The starting design, a helical minibinder of 65 residues, sat against the Clostridium flagellar assembly factor FliW mainly through its first, third and fourth helices. All structures and effects described here were computed rather than measured, and real binding may differ.

Target sequence: MKVTFKKGLPGLDEYKDYEIQEIEGGEEFKLLQCNEKKELGLVIISPFQVEKEYEIKITDEIIKNLSITSPEDVLVYSTVTLNSDPKKITANLRAPILINVHTGLAEQLITENEKYKIKHPIFKG

Starting design: LNFMYLIKLMMKMLTKKEKKEGTKIVKKAIKDGKTDEEVFSAFAKVFLEFNKKYFGFNPDFVVNQ

Predicted structure:
């Protein structure tokens, strides 16, 4: 799936064109691959898979920026921070990526809900 | 959550040369009778050295870290 971050990702502002890739048989993790730089990829996961009751409020600003016309048009992902110790692998539940599946427009937003952590463990051991 | 799937996904971010080296690490760990978690740990150590600049560094893209 082609994805465009008009503002880029924070810290990667110059890269805007990405593609979401997956491998057959595995559905939990996906790759957000930069089309402009082959070495640049981010592992992503649905925050609903690591926090069953995950909640996100889509503001009017986000609706406008992503050209959202219906709530079912929105995919939500969290970036994954890898570590060689699996217990230290985390998902950023504080800064979800929202994608409009019809436009391919995406933005990473920062939620003010303090219960969601930047470093939420994925593997609880 | 499947460690072997995660290894396969991470392999997609590697060059051909890096994939060859990463595959050696995975095969050796499997041959040594290591668990999927241990195989992942061995692979991830090498993977993070390959991608220090972009991947192992990104704890979050949020300014308040």
């Amino acid at each position: 799936m082609k994805v465009t971050f008009k503002k880029g990702l924070p810290g990667l502002d110059e890269y805007k064109d990405y593609e979401i890739q997956e491998i057959e048989g595995g559905e939990e993790f996906k790759l957000l691959q930069c089309n402009e730089k082959k070495e640049l990829g981010l592992v992503i996961i649905s925050p609903f898979q690591v926090e069953k009751e995950y909640e996100i409020k889509i503001t009017d600003e986000i609706i406008k920026n992503l050209s959202i016309t219906s709530p079912e048009d929105v995919l939500v992902y969290s970036t994954v921070t890898l570590n060689s110790d699996p217990k230290k692998i985390t998902a950023n539940l504080r800064a979800p990526i929202l994608i409009n599946v019809h436009t391919g427009l995406a933005e990473q937003l920062i939620t003010e809900n303090e219960k969601y952590k930047i470093k939420h463990p994925i593997f609880k051991g | 959550l499947n460690f072997m799937y995660l290894i396969k996904l991470m392999m997609k971010m590697l060059t051909k040369k890096e994939k060859k080296e990463g595959t050696k690490i995975v095969k050796k760990a499997i041959k040594d009778g290591k668990t999927d978690e241990e195989v992942f740990s061995a692979f991830a150590k090498v993977f993070l050295e390959f991608n220090k600049k972009y991947f192992g560094f990104n704890p979050d893209f949020v300014v308040n870290q």

Helix 1 covered the target's hydrophobic Ile23, Phe29 and Leu31. Helix 3 ran along the target's stretch from Leu82 to Ile89 and reached its Glu39, while helix 4 lay against its Leu12 and Ile118. Each candidate was made from the best design so far, called the template.

## Candidate 1: Y5L+N58H

With Y5L+N58H, the template was predicted to be matched as a binder, and it stayed. In helix 1, Leu5 kept the tyrosine's contact with target Ile23 and exchanged Gly26 for Gly25. Loop residue 58 lost only a glancing touch on target Thr81.

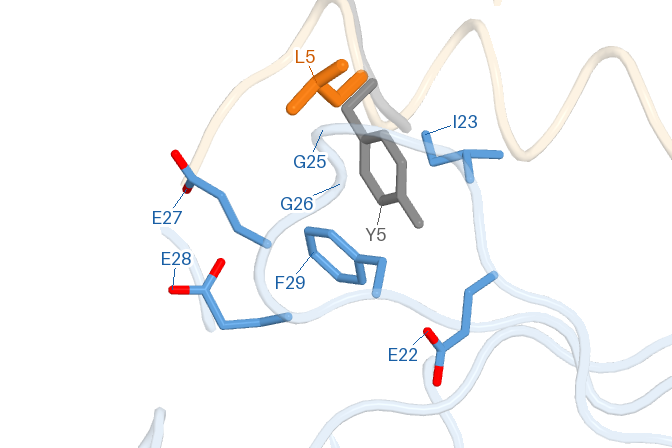
Y5L beside target Ile23, Gly25 and Gly26, with the old side chain gray, the new one orange and target residues blue. These views use one predicted model apiece and draw its polar contacts as dashes; a bond that most other predictions lack is treated as absent in the text.

## Candidate 2: F61E

The F61E variant's modelled hold was neither firmer nor looser than the template's, and it was not kept. Helix 4 lost Phe61's contact with target Leu12, and binder Lys12 its hydrogen bond to target Gln21, suggesting that neither was essential.

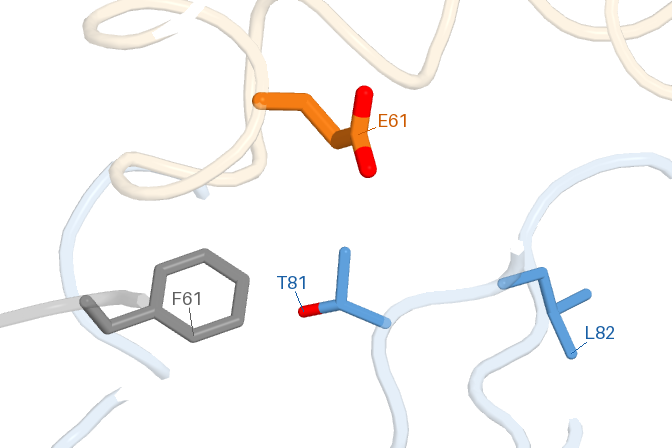
F61E near target Thr81 and Leu82, with the old binder laid onto the new pose.

## Candidate 3: L9V+N51Q

The L9V+N51Q variant showed improved predicted binding and became the template. In helix 1, the smaller Val9 kept target Ile23 and Phe29 but released Lys30 and Leu31, while residue 51 in helix 3 still only grazed target Glu39. Binder Leu6 and Phe57 gained target Phe123 and Leu12, respectively. The binder may have settled more snugly, though neither mutation was tested alone.

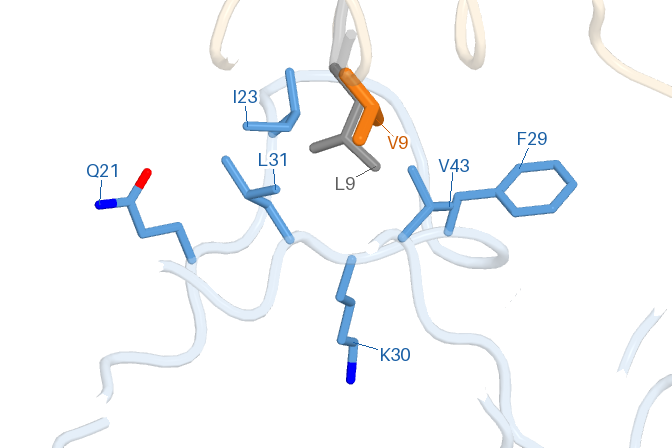
L9V among target Ile23, Phe29, Lys30 and Leu31.

## Candidate 4: L1Q+F47N

Predicted binding under L1Q+F47N was severely impaired, and the template stood. Terminal Leu1 had rested on target Phe123, and Phe47 of helix 3 on target Leu82. With both made polar, the binder could not be placed reliably, plausibly for want of hydrophobic contact.

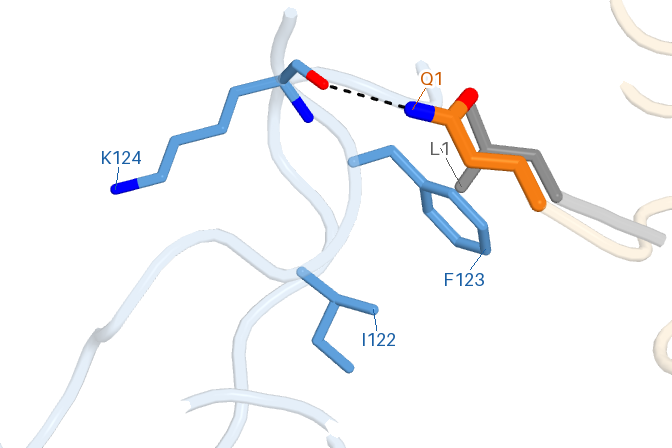
L1Q beside target Ile122 and Phe123.

## Candidate 5: L6F

The computed effect of L6F on binding was unfavorable, and it was dropped. Leu6 of helix 1 had nestled among target Phe29, Leu82 and Phe123. A rigid ring may have been too bulky there, but the variant's placement was too uncertain to tell.

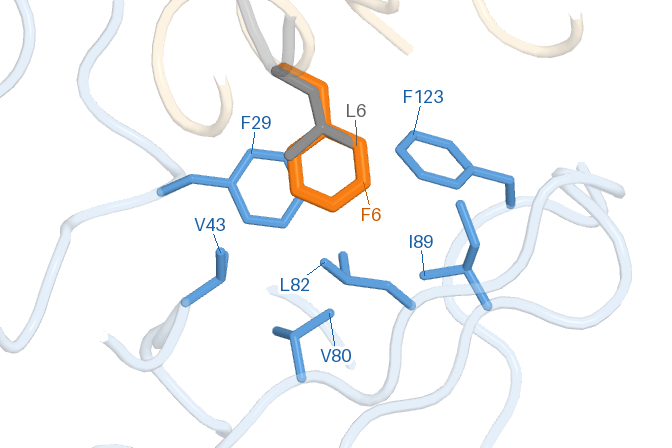
L6F among target Phe29, Leu82 and Phe123.

## Candidate 6: L6F+P59W

Against L6F+P59W, the template remained the better predicted binder. Besides replacing Leu6 again, this put a large ring in helix 4 where Pro59 had met target Leu42 and Val80. No dependable arrangement emerged, so tryptophan apparently offered no rescue.

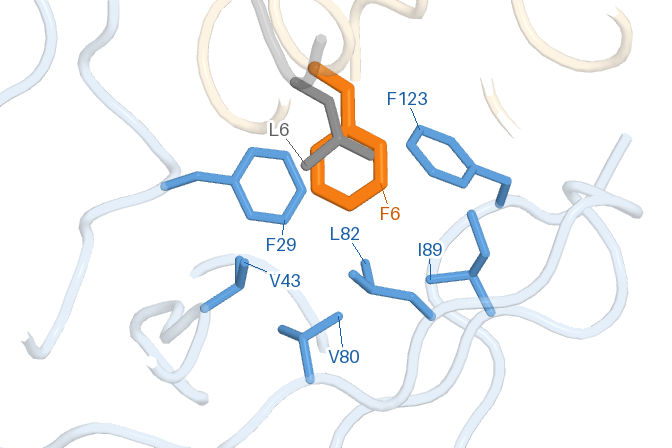
L6F with target Phe29, Val43, Leu82 and Phe123.

## Candidate 7: A44L+F57W

The A44L+F57W variant's expected hold was far looser than the template's, and it was discarded. Ala44 of helix 3 had touched target Ser84, and loop residue Phe57 target Leu12, Leu40 and Leu42. Either enlargement could have crowded the interface, whose geometry became uncertain.

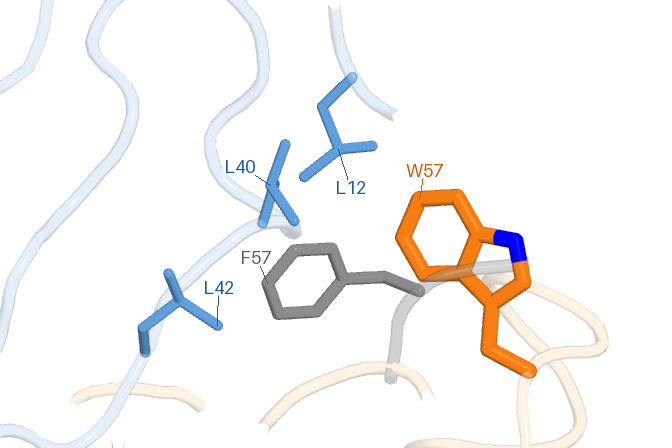
F57W near target Leu12, Leu40 and Leu42, with the variant laid onto the earlier design's pose.

## Candidate 8: L1F+Q51H

The L1F+Q51H variant showed reduced predicted binding and was set aside. Phe1 kept target Phe123 and added Glu28, Phe29, Ile45 and Ile122, while His51, like glutamine, only brushed target Glu39. These broader contacts did not explain the decline.

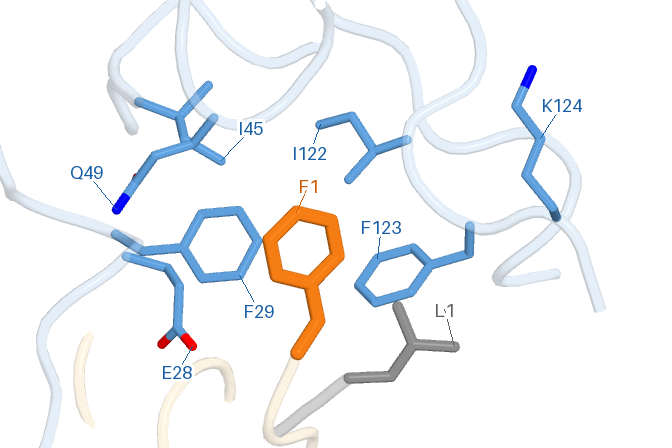
L1F among target Glu28, Phe29, Ile45, Ile122 and Phe123.

## Candidate 9: Y54K

Modelled binding under Y54K was greatly improved, making this the template. In helix 3, lysine lay against target Glu39 as tyrosine had, and its positive charge probably suited that acidic neighbor better. Binder Leu6, Lys12 and Thr15 gained target Val43, Leu31 and Glu39, respectively, although binder Asp60 lost a hydrogen bond to target Thr81.

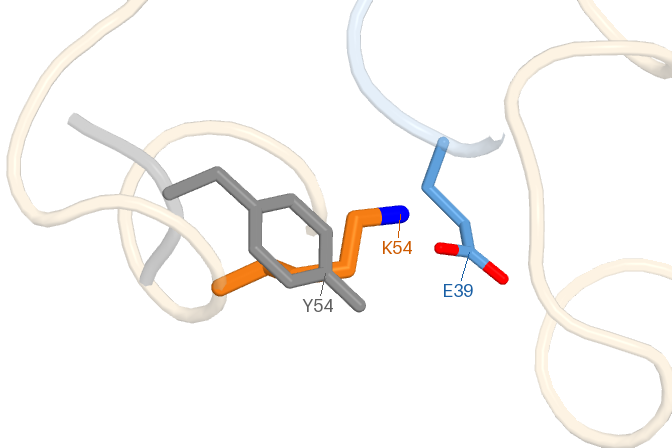
Y54K beside target Glu39, with the old binder laid onto the new pose.

## Candidate 10: F61E

On the new template, F61E had essentially no computed effect on binding and was not adopted. Phe61 now leaned on target Thr81, which glutamate scarcely reached. The ring again seemed dispensable.

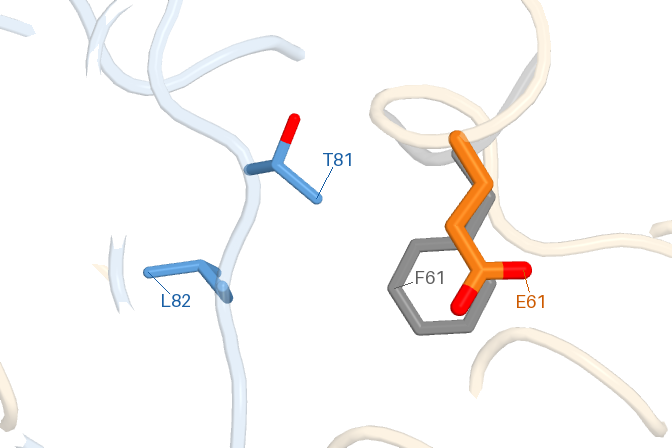
F61E beside target Thr81 and Leu82.

## Candidate 11: Y5N+V63A

Y5N+V63A was expected to equal the template as a binder, so the template stayed. Tyr5 had hydrogen-bonded to the backbone of target Ile23 and Phe29, whereas Asn5 merely touched Gly26. In helix 4, Ala63 kept target Leu42 but lost Leu12. The thinner contacts did not explain this tolerance.

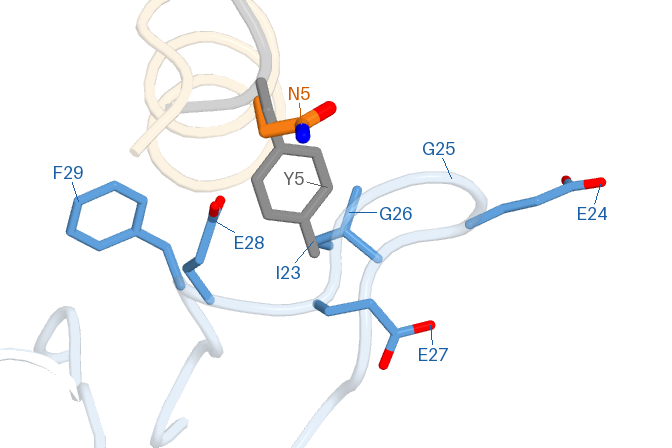
Y5N along the target loop from Ile23 to Phe29.

## Candidate 12: D60L+N64D

The D60L+N64D variant's predicted hold was looser than the template's, and it was rejected. In helix 4, Asp60 had hydrogen-bonded to the backbone of target Leu82, and Asn64 to target Thr79, Thr81 and Asn92. Leu60 instead met target Leu42, and Asp64 hardly reached target Lys119. The lost polar network was the likely cost.

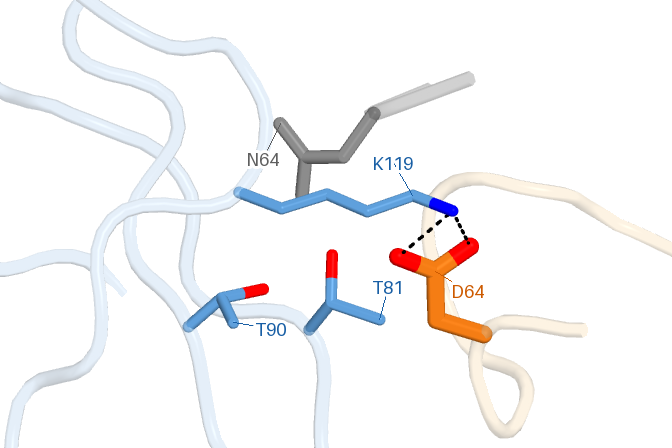
N64D near target Thr81 and Lys119, with the old binder laid onto the new pose.

## Candidate 13: F3L+L48Q

The F3L+L48Q variant showed improved computed binding and became the template. In helix 1, Leu3 preserved the ring's contacts with target Pro86 and Phe123. In helix 3, Gln48 replaced packing against target Leu82 and Asn83 with a hydrogen bond to the Leu82 backbone. That bond may have helped, but the mutations were not separated.

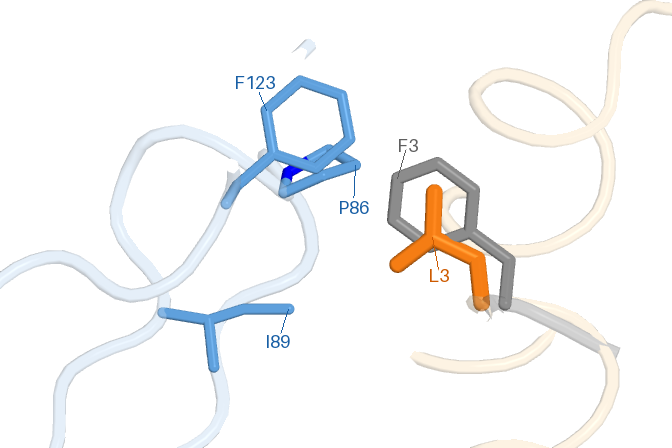
F3L among target Pro86, Ile89 and Phe123.

## Candidate 14: M13A+F47L

Expected binding under M13A+F47L was badly impaired, and the template stood. Shortening Met13 in helix 1 kept target Leu31 but lost Gly41, while Leu47 lacked the phenylalanine's contact with target Leu82. The binder shifted, suggesting that bulk at one or both sites had seated it.

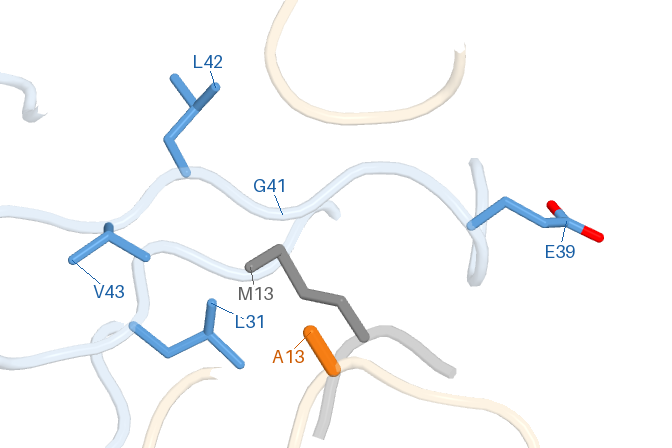
M13A near target Leu31 and Gly41.

## Candidate 15: F40N+Q48M

The predicted effect of F40N+Q48M on binding was strongly unfavorable, and it was dropped. Helix 3 gave up both the ring covering target Pro86 and Ile89 and the amide bonded to target Leu82. Either loss might explain why no trustworthy placement was found.

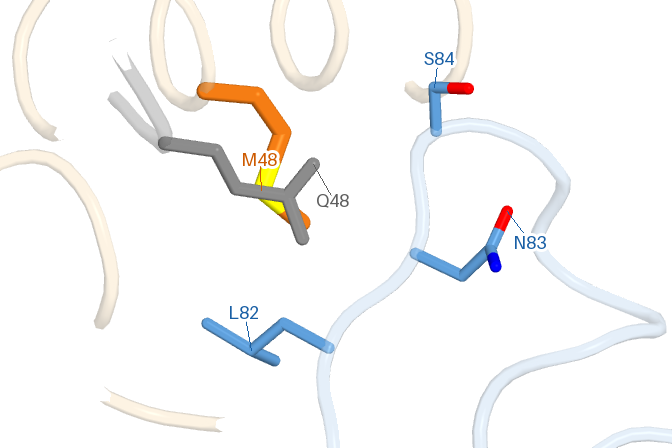
Q48M beside target Leu82, Asn83 and Ser84.

## Candidate 16: L1F+K12Y

With L1F+K12Y, the template was matched in modelled binding and was retained. Phe1 added target Phe29 and Phe123 to the leucine's contacts, and Tyr12 in helix 1 met target Ile23 and Leu31 as lysine had. Wider contact at the terminus again came without a net gain.

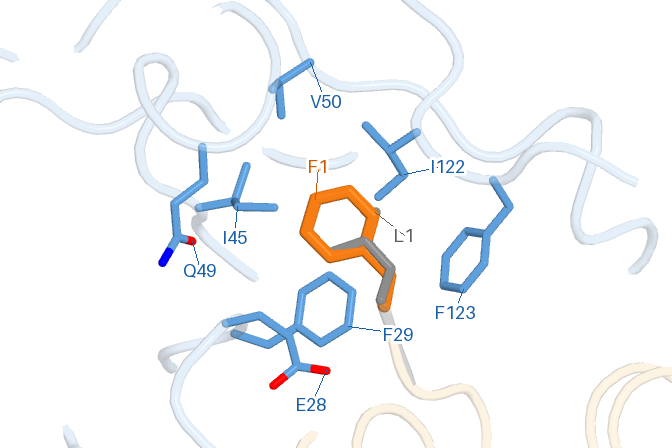
L1F with target Phe29, Ile45, Ile122 and Phe123.

## Candidate 17: V62T

The V62T variant's computed hold was looser than the template's, and it was not kept. Both side chains rested on target Gly11 from helix 4, so the contacts gave no explanation. Partly burying a hydroxyl may have been costly.

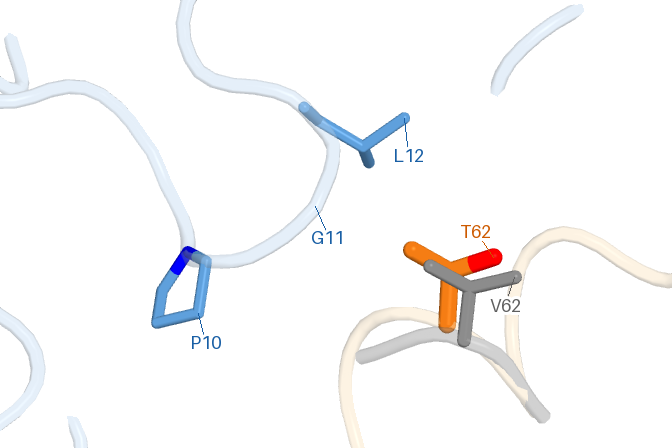
V62T beside target Pro10, Gly11 and Leu12.

## Candidate 18: T15R+N64S

The T15R+N64S variant showed sharply reduced predicted binding and was discarded. Loop residue 15 lost target Glu39 despite its new positive charge. Ser64, probably too short, lacked the asparagine's hydrogen bonds to target Thr79, Thr81 and Asn92. Either mutation could have been responsible.

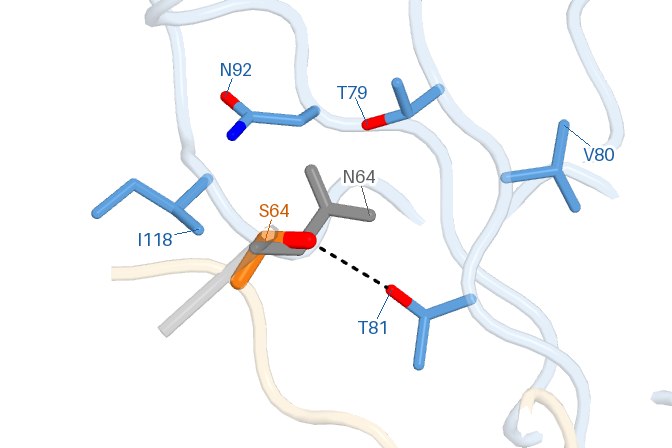
N64S near target Thr79, Thr81 and Asn92.

## Candidate 19: Y5N+K54R

The expected effect of Y5N+K54R on binding was negligible, leaving the template in place. Asn5 lost the tyrosine's hydrogen bonds to the target backbone but stayed against Gly25 and Gly26. Arg54 kept both the positive charge and the contact with target Glu39, consistent with charge mattering there.

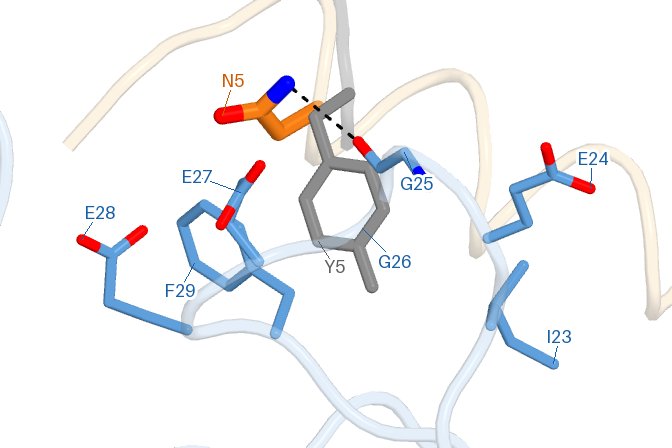
Y5N beside target Gly25, Gly26 and Glu27.

## The resulting design

Candidate 13 was the best overall, with predicted binding far better than that of the starting design. It carried F3L+L9V+L48Q+N51Q+Y54K.

Final design: LNLMYLIKVMMKMLTKKEKKEGTKIVKKAIKDGKTDEEVFSAFAKVFQEFQKKKFGFNPDFVVNQ

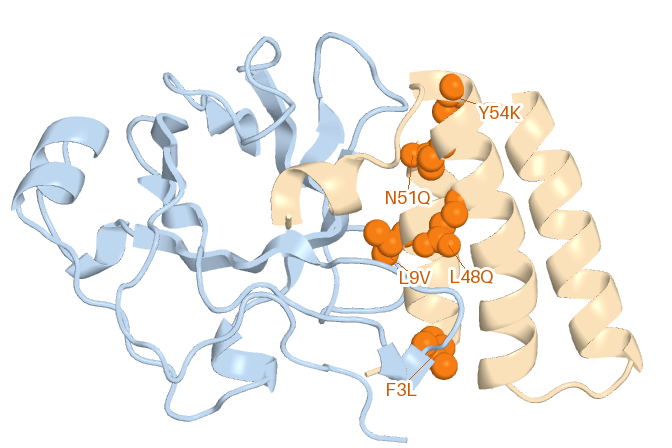
The final complex, with the target pale blue, the binder pale orange and side chains that differ from the start as orange spheres.

The predictions favored a hydrophobic center of closely fitted size, with binder Leu6 against target Phe29, Val43 and Leu82. Paired mutations also pointed, less certainly, to binder Val9 and Met13 by target Leu31, Phe40 on target Pro86 and Ile89, Phe47 on target Leu82, and Phe57 on target Leu12. Around this center they favored a positive side chain at binder position 54 beside target Glu39 and a nonpolar valine at 62. Again on paired evidence, they preferred hydrogen-bonding Gln48, Asp60 and Asn64 facing the target around Thr81 and Leu82.

Binder positions 5 and 61 tolerated the changes tried. The predictions disfavored phenylalanine at 6 and threonine at 62, along with combinations that enlarged 44 and 57, removed hydrophobic bulk from 13, 40 or 47, or broke the hydrogen bonds of helix 4.